Researcher: The target is bL17, a protein of the bacterial large ribosomal subunit: MSKPSKGPRLGSGPAHEKLLLGTLAAQLFEKGKLTTTEAKARRLRPLAERLITHAKKGDLPARRRVMARISSKSVVHTLFTEIAPRFATRDGGYTRITKIGPRKGDNAPMAVIEMVEAGSPVKKVAKKAAAKAE

The starting design is a nanobody, numbered sequentially along its chain: QVQLQESGGGLVQPGGSLRLSCAASGSISGANWVGWYRQDPGKGRELVALINRMGDTYYAGSVKGRFTISRDNAKNTVYLEMSSLKPEDTAVYYCNAIALSDSGRRRQFWGQGTQVTVSS

Folding the sequences together gives this model.
């Protein structure tokens, strides 16, 4: 029986990426911002904003959906009790990505992704947020 | 549709206590977040406290430790217990309910407000 010597080198598959993005989301919610590659920041943003949207619902099914992506109970608690309330009257636009140039060594393009202040202008979804704040 | 009516505001001396109540004409058990905002004249409304369906609570830093929010779904009422009141707590306090529609769109419902004045 031949040995699959090449399987582990492809650890960037869909399951691995899902775990990575969940870990990054937890770091973002814990620290308020994080530095990562531009590619990872762009992949992280829709997950992070979806998790905030779930937390804003504030019910048990939404908590279960968040816990499917974030294993840390303390981070989930923070998301529901500290982060989501900051955005209770806002529809979308919870994060911002700032490019900071290439990393030394491998020259990877880097960015900072961070949660916005609750009163900050929403560049991309301001119309949605304003229309639903009735 | 939910209609909200606040009560319990008034004049109180610094260090005093008040209990605000918010009675709803519809069920608040369906609301995702219910709570209190406050507003000084000419300024935007400041979030004070919220409570969700699971009983998780949020408090603004300026009131944490002094204010307690609770809800009684059977009575369709939300309470804000305010203690150790300070002159800077003087404001009109608004009850707020936030509910998701069937389409997932968020709707807000506001009461008419109740005045709280803290002065020596």
């Amino acid at each position: 029986m031949s040995k699959p010597s090449k399987g582990p080198r492809l650890g960037s598959g869909p399951a691995h990426e899902k775990l990575l993005l969940g870990t990054l989301a937890a770091q973002l919610f814990e620290k308020g911002k994080l530095t990562t590659t531009e590619a990872k920041a762009r992949r992280l943003r829709p997950l992070a904003e979806r998790l905030i949207t779930h937390a804003k619902k504030g019910d048990l099914p939404a908590r279960r959906r968040v816990m499917a992506r974030i294993s840390s109970k303390s981070v989930v608690h923070t998301l529901f009790t500290e982060i989501a309330p900051r955005f209770a009257t806002r529809d979308g636009g919870y994060t911002r990505i700032t490019k900071i140039g290439p990393r030394k060594g491998d020259n990877a393009p880097m960015a900072v992704i961070e949660m916005v202040e609750a009163g900050s202008p929403v560049k991309k979804v301001a119309k949605k947020a304003a229309a639903k704040a009735e | 549709q939910v209609q909200l009516q606040e009560s319990g505001g008034g004049l109180v001396q610094p260090g005093g206590s008040l209990r605000l109540s918010c009675a709803a004409s519809g069920s608040i058990s369906g609301a995702n977040w219910v709570g209190w905002y406050r507003q000084d004249p000419g300024k935007g409304r400041e979030l004070v406290a919220l409570i969700n369906r699971m009983g998780d609570t949020y408090y603004a830093g300026s009131v944490k430790g002094r204010f307690t929010i609770s809800r009684d779904n059977a009575k369709n009422t939300v309470y804000l217990e305010m203690s150790s009141l300070k002159p800077e707590d003087t404001a009109v306090y608004y009850c707020n309910a936030i509910a998701l529609s069937d389409s997932g769109r968020r709707r807000q419902f506001w009461g008419q407000g109740t005045q709280v004045t803290v002065s020596s």

How does it sit on the target?

Modeller: It has no position that can be trusted, so there are no contacts to describe. Every structure and outcome here is computed rather than measured. Each step is compared with the parent, the best design up to that point.

Researcher: The first step is R53H/M54T, in the binder's CDR2. What happens?

Modeller: Neither old residue has a known partner, and the variant comes out behind in the prediction. Its placement is still uncertain, so contacts offer no explanation. The starting design remains the parent.

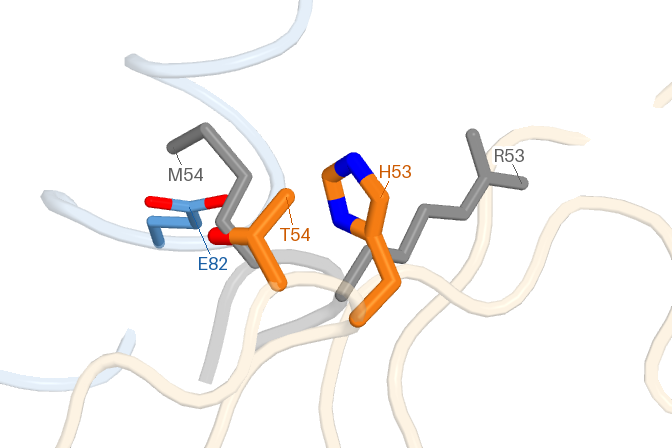
R53H/M54T near target Glu82, with the old binder overlaid on the new pose; in close-ups, old side chains are gray, new ones orange and target residues blue. These views use one predicted model apiece and draw its polar contacts as dashes; the description keeps to bonds found in a majority of the models.

Researcher: What about M54I/D56L, which removes a negative charge from the same unplaced loop?

Modeller: Predicted affinity falls. Making the loop more hydrophobic in this way yields no reliable pose, and both swaps are dropped.

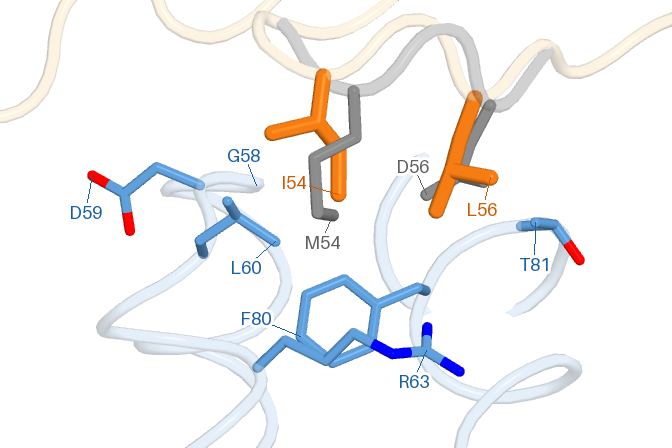
M54I/D56L with target Gly58, Asp59, Leu60, Arg63, Phe80 and Thr81.

Researcher: N52T/Y58E also changes CDR2 residues with no established contacts. How does it fare?

Modeller: The predicted effect is negative. An aromatic ring gives way to an acid, but with the binder still unplaced, the cause is unclear. The parent stays.

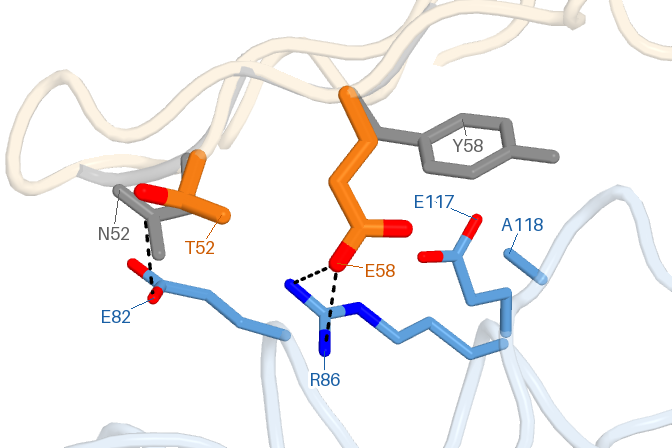
N52T/Y58E near target Glu82 and Arg86, with the old binder overlaid on the new pose.

Researcher: Next is W33F/D56F, putting phenylalanine in both CDR1 and CDR2. Again, the old residues have no known partners.

Modeller: Predicted affinity rises sharply, and this becomes the parent. The binder now has a definite pose. Its Phe33 rests against the target's Lys56, Ala84, Pro85 and Ala88, while its Phe56 lies on the target's Phe80 and Thr81. This largely helical surface offers nonpolar groups, including the lysine's hydrocarbon stem, that plausibly suit phenyl rings. The swaps arrive together, so neither gets sole credit.

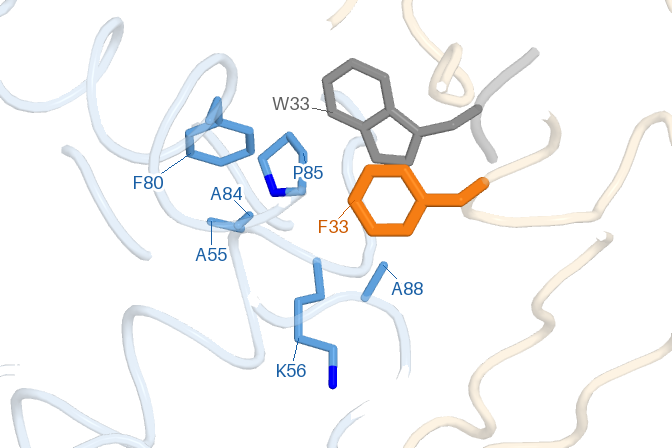
W33F with target Lys56, Phe80, Ala84, Pro85 and Ala88.

Researcher: Then M54K/F56H. What do those positions do in the parent?

Modeller: The binder's Met54 hydrogen-bonds backbone to backbone with the target's Gly58, and also touches its Asp59, Leu60 and Phe80. The binder's Phe56 covers target Phe80 and Thr81. The pair is predicted to be severely damaging, and the pose is no longer dependable. Charged and polar groups are probably costly to bury against that leucine and phenylalanine. Neither swap is kept.

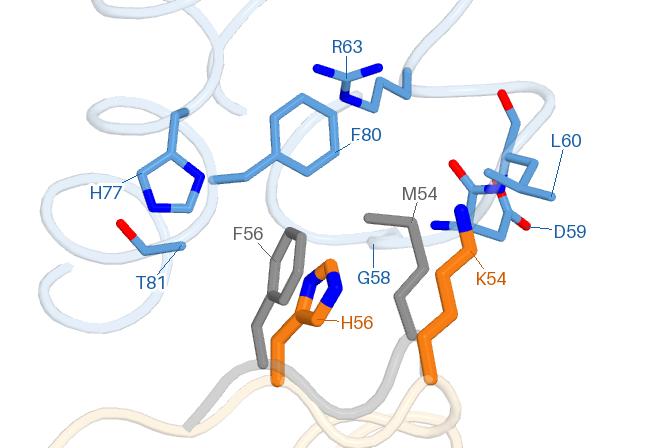
M54K/F56H overlaid on the parent's pose, with target Gly58, Leu60, Phe80 and Thr81.

Researcher: Consider N32Y/N52T. The binder's Asn32 lies against the target's Lys57 and hydrogen-bonds to its backbone, while Asn52 only grazes the target's Gly58 and Phe80.

Modeller: That comes out far behind in the prediction, with no settled pose, and is discarded. Tyrosine may be too long to reproduce the short amide's backbone bond, though the branched threonine could also be at fault.

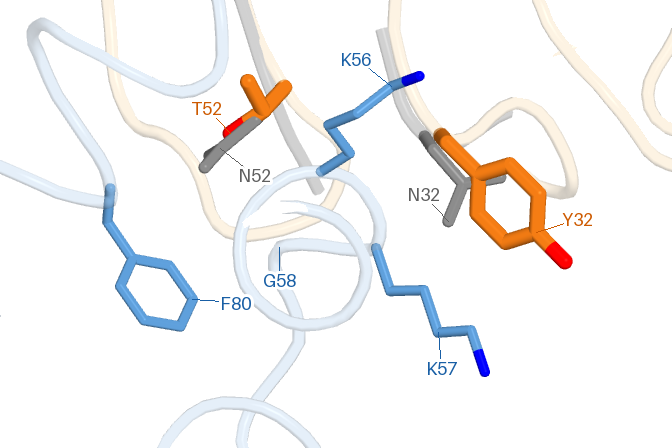
N32Y/N52T overlaid on the parent's pose, with target Lys57, Gly58 and Phe80.

Researcher: And N32R/N52S, replacing the same asparagines with the same contacts?

Modeller: Predicted affinity drops steeply and the placement becomes uncertain, so the parent stands. Arginine would bring positive charge near the target's Lys56 and Lys57. Both steps suggest that Asn32 matters, but both also remove Asn52.

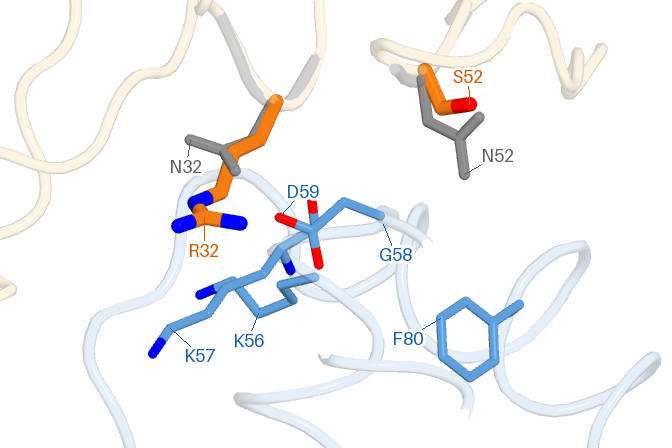
N32R/N52S overlaid on the parent's pose, with target Lys56, Lys57, Gly58 and Phe80.

Researcher: What about R53W/G104L? The binder's Arg53 forms a salt bridge with the target's Asp59, and Gly104 in CDR3 just brushes the target's Thr53.

Modeller: The predicted effect is strongly negative, and no credible pose remains. Tryptophan cannot complement the aspartate's charge, and replacing glycine may restrict the shapes CDR3 can take. Either could contribute, and both swaps are left behind.

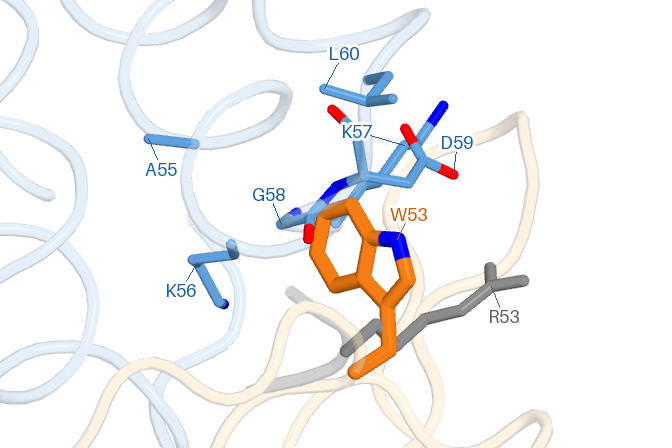
R53W overlaid on the parent's pose, with target Lys57, Gly58, Asp59 and Leu60.

Researcher: R53K/Y58S changes that salt-bridging arginine along with the binder's Tyr58, which leans on the target's Glu82 and Pro85.

Modeller: This one comes out ahead in the prediction and becomes the parent. The binder's Lys53 still touches target Asp59, though without the salt bridge, and its Ser58 keeps only target Pro85. The contacts don't explain the gain. Perhaps lysine preserves a helpful charge while serine relieves crowding.

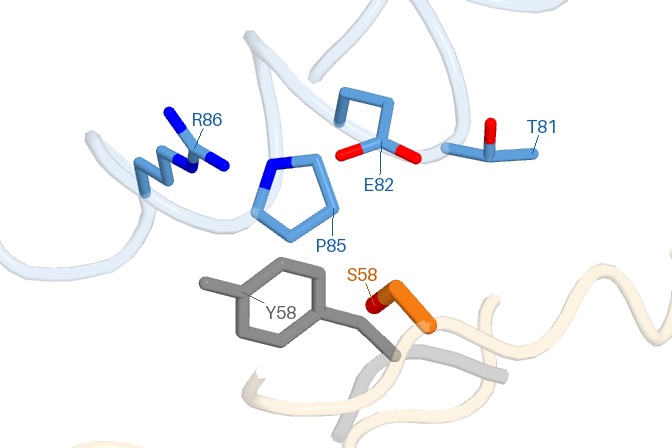
Y58S with target Thr81, Glu82, Pro85 and Arg86.

Researcher: Now F33G/S58W. The binder's Phe33 sits among the target's Lys56, Ala84, Pro85 and Ala88, and Ser58 touches that same proline.

Modeller: Predicted affinity falls a long way, and the binder loses its defined position. Glycine probably leaves a gap where the ring sat, and a tryptophan elsewhere evidently does not compensate. The parent is unchanged.

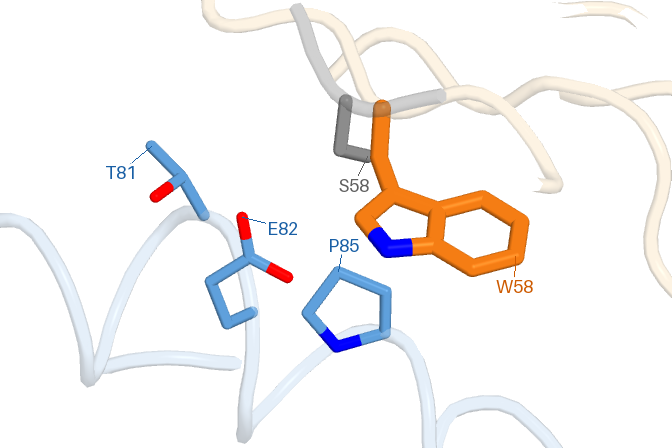
S58W with target Thr81, Glu82 and Pro85.

Researcher: I98V/R106Y is in CDR3. What do the old residues touch?

Modeller: The binder's Ile98 rests on the target's Ala88. Its Arg106 lies along the target's Thr89 and Asp91, hydrogen-bonding to the threonine's backbone and forming a salt bridge with the aspartate. The step is predicted to be highly damaging and is dropped.

The pose shifts, leaving Val98 only faintly touching target Ala88 and Thr89. Tyr106 meets target Lys56 and bonds through its own backbone to Asp91. The binder's Tyr37 loses target Thr89, and its Leu100 loses target Lys56. A shorter side chain and a bulky ring may together unseat the loop.

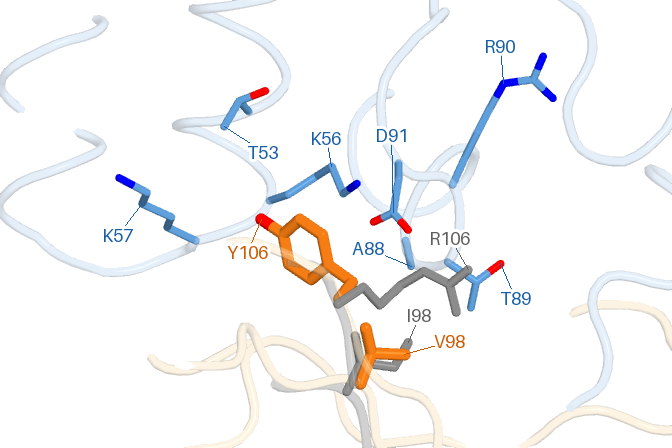
I98V/R106Y with target Lys56, Ala88, Thr89 and Asp91.

Researcher: M54L/R106S replaces that arginine too, plus the methionine that contacts the target from Gly58 to Leu60 and at Arg63 and Phe80. What is predicted?

Modeller: The predicted effect is positive, giving a new parent with a shifted pose. The binder's Leu54 keeps the backbone bond to target Gly58 and the other contacts except Phe80. Its Ser106 hydrogen-bonds to target Asp91 through both backbone and side chain. So the salt bridge is dispensable here, and leucine seems to preserve the nonpolar fit, though their contributions can't be separated.

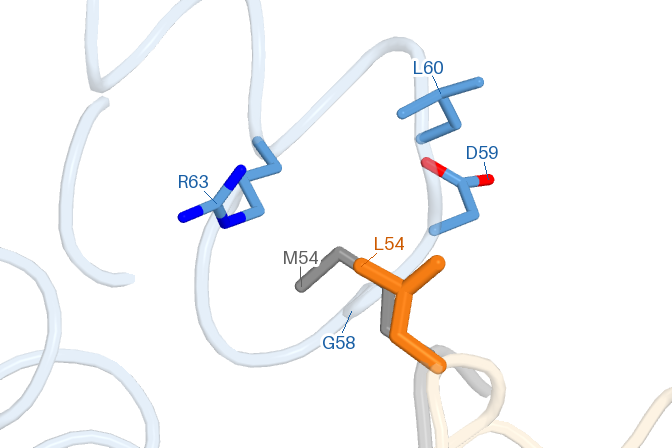
M54L with target Gly58, Asp59, Leu60 and Arg63, the old binder overlaid on the new pose.

Researcher: Next, F56L/L100Y. The binder's Phe56 touches the target's Phe80 and Thr81, and its Leu100 touches the target's Lys56 and Lys57.

Modeller: The pair is predicted to be advantageous and is carried forward. The binder's Leu56 retains just target Thr81. Its Tyr100 spans the target's Lys56 and Ala88 and hydrogen-bonds to the alanine's backbone. A ring with a polar tip plausibly suits a spot where nonpolar surface meets exposed loop backbone, although Leu56 may help too.

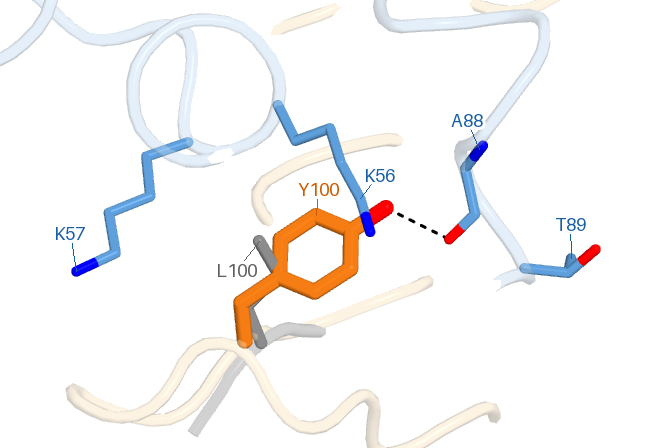
L100Y with target Lys56, Lys57, Ala88 and Thr89.

Researcher: Y100S/Q108D changes that tyrosine, together with the binder's Gln108, which rests on the target's Thr89.

Modeller: It comes out well behind the parent in the prediction and is not kept. Ser100 scarcely reaches target Lys57, while Asp108 still meets Thr89. The binder's framework residues Tyr37 and Leu47 lose target Thr89 and Pro85 respectively, though its Leu56 gains Phe80. Losing the tyrosine's packing and hydrogen bond is a likely cause, but the added charge may also count.

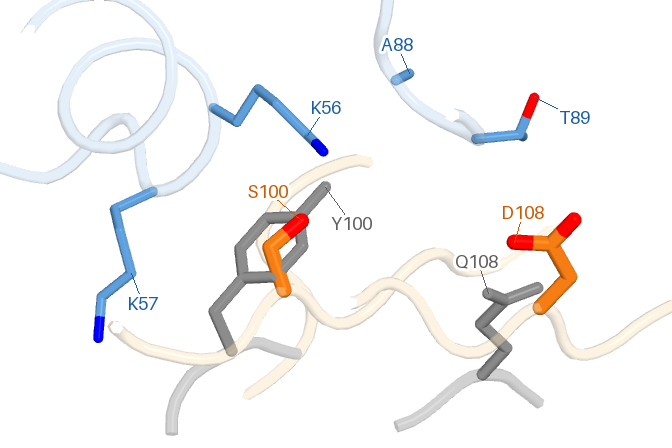
Y100S/Q108D with target Lys56, Lys57, Ala88 and Thr89.

Researcher: How about N32E/S58L? The binder's Asn32 still bonds to the backbone of target Lys57. In this parent, Ser58 bonds to the backbone of target Thr81 as well as touching Pro85.

Modeller: Predicted affinity falls heavily, so the parent holds. Glu32 still touches target Lys57, and Leu58 meets target Pro85 and Arg86, but both hydrogen bonds vanish. Neither new side chain can donate one to a backbone carbonyl, which may be why. The pose also moves: the binder's Phe33, Leu47 and Lys53 lose target Ala84, Pro85 and Asp59 respectively, while its Ile98 gains Thr89.

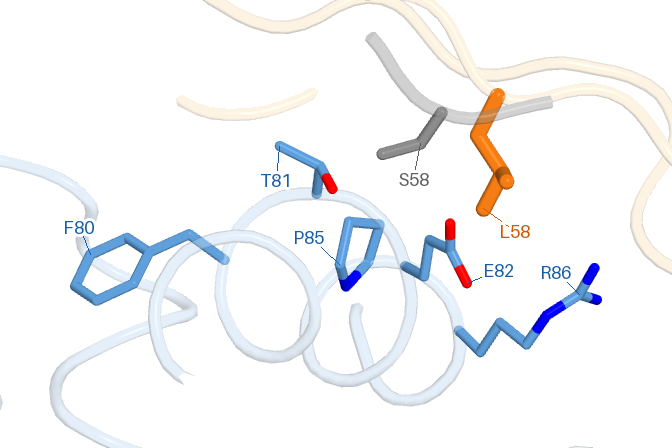
S58L with target Thr81, Glu82, Pro85 and Arg86.

Researcher: Then G30R/S106A. The binder's Gly30 in CDR1 has no lasting contact, and Ser106 has its hydrogen bonds to the target's Asp91.

Modeller: These are predicted to be tolerated, with essentially no change, and the parent is retained. Arg30 finds no steady partner either, and Ala106 only skims target Ala88 and Thr89. The binder's Leu56 picks up target Phe80 while its Tyr37 loses Thr89. The bonds to Asp91 apparently add little, unless other changes offset their loss.

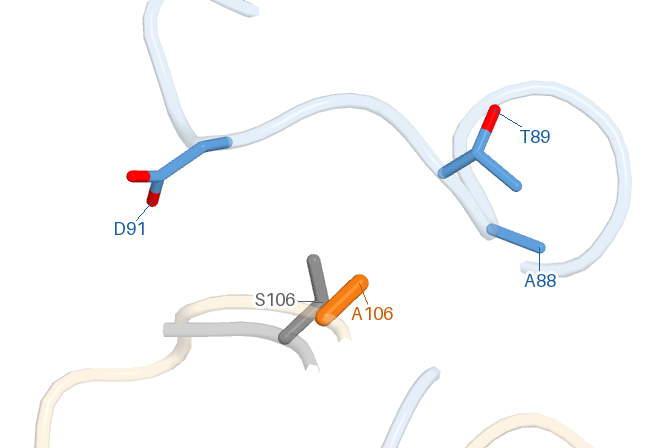
S106A with target Ala88, Thr89 and Asp91.

Researcher: And F33W/S58W? The binder's Phe33 still contacts target Lys56, Ala84, Pro85 and Ala88, and Ser58 contacts target Thr81 and Pro85.

Modeller: The predicted effect is negative, and neither swap is kept. Trp33 holds on to the alanines and proline and bonds to the backbone of target Lys56. Trp58 touches target Pro85 but lacks the bond to Thr81. The binder's Tyr37 and Leu47 lose their contacts, while its Leu56 gains target Phe80. The larger rings may hold the framework away from the target. Since Trp58 is compatible with a pose here, the earlier collapse with F33G/S58W points more toward the glycine, although the parents differ.

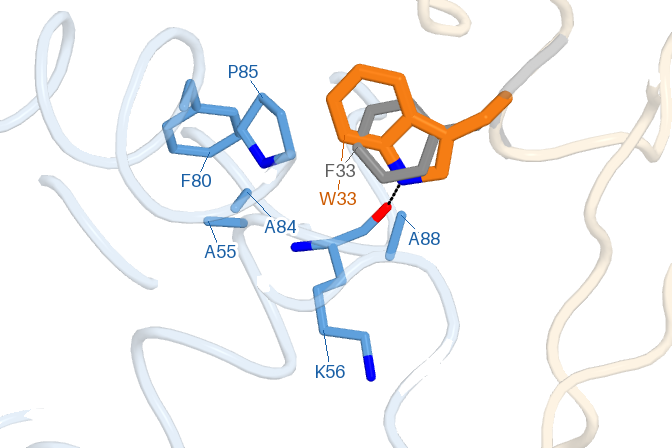
F33W with target Lys56, Phe80, Ala84, Pro85 and Ala88.

Researcher: Which design is best overall?

Modeller: The one from the F56L/L100Y step, which carries W33F/R53K/M54L/D56L/Y58S/L100Y/R106S relative to the start. Its predicted binding is far stronger than the starting design's, and its interface is modelled with confidence.

Its sequence is: QVQLQESGGGLVQPGGSLRLSCAASGSISGANFVGWYRQDPGKGRELVALINKLGLTSYAGSVKGRFTISRDNAKNTVYLEMSSLKPEDTAVYYCNAIAYSDSGRSRQFWGQGTQVTVSS

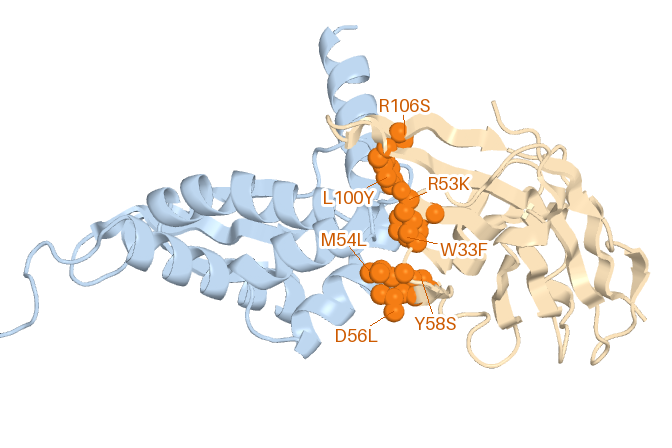
The whole final complex, with the target pale blue, the binder pale orange and side chains that differ from the start as orange spheres.

Researcher: So what does this target want from a binder?

Modeller: The predictions favor nonpolar packing, supported by hydrogen bonds to the target's backbone. On the binder, that means Phe33 against the target's Lys56, Ala84, Pro85 and Ala88, with Tyr100 bridging the lysine and Ala88. Leu54 suits the target's Gly58 to Leu60 stretch, and position 56 takes leucine or phenylalanine near target Thr81. The binder's Tyr37, Leu47, Leu50, Ile98 and Gln108 complete the packing from target Pro85 to Thr89.

They also favor short polar side chains at binder positions 32 and 58, bonding to the backbones of target Lys57 and Thr81, and a positive residue at 53 beside target Asp59. Position 106 accepts serine or alanine, and position 30 appears permissive.

They disfavor removing the rings at 33 or 100, making 54 and 56 polar, and putting larger side chains at 32 or 58. Every step changes two residues, so each of these preferences is an inference from paired swaps.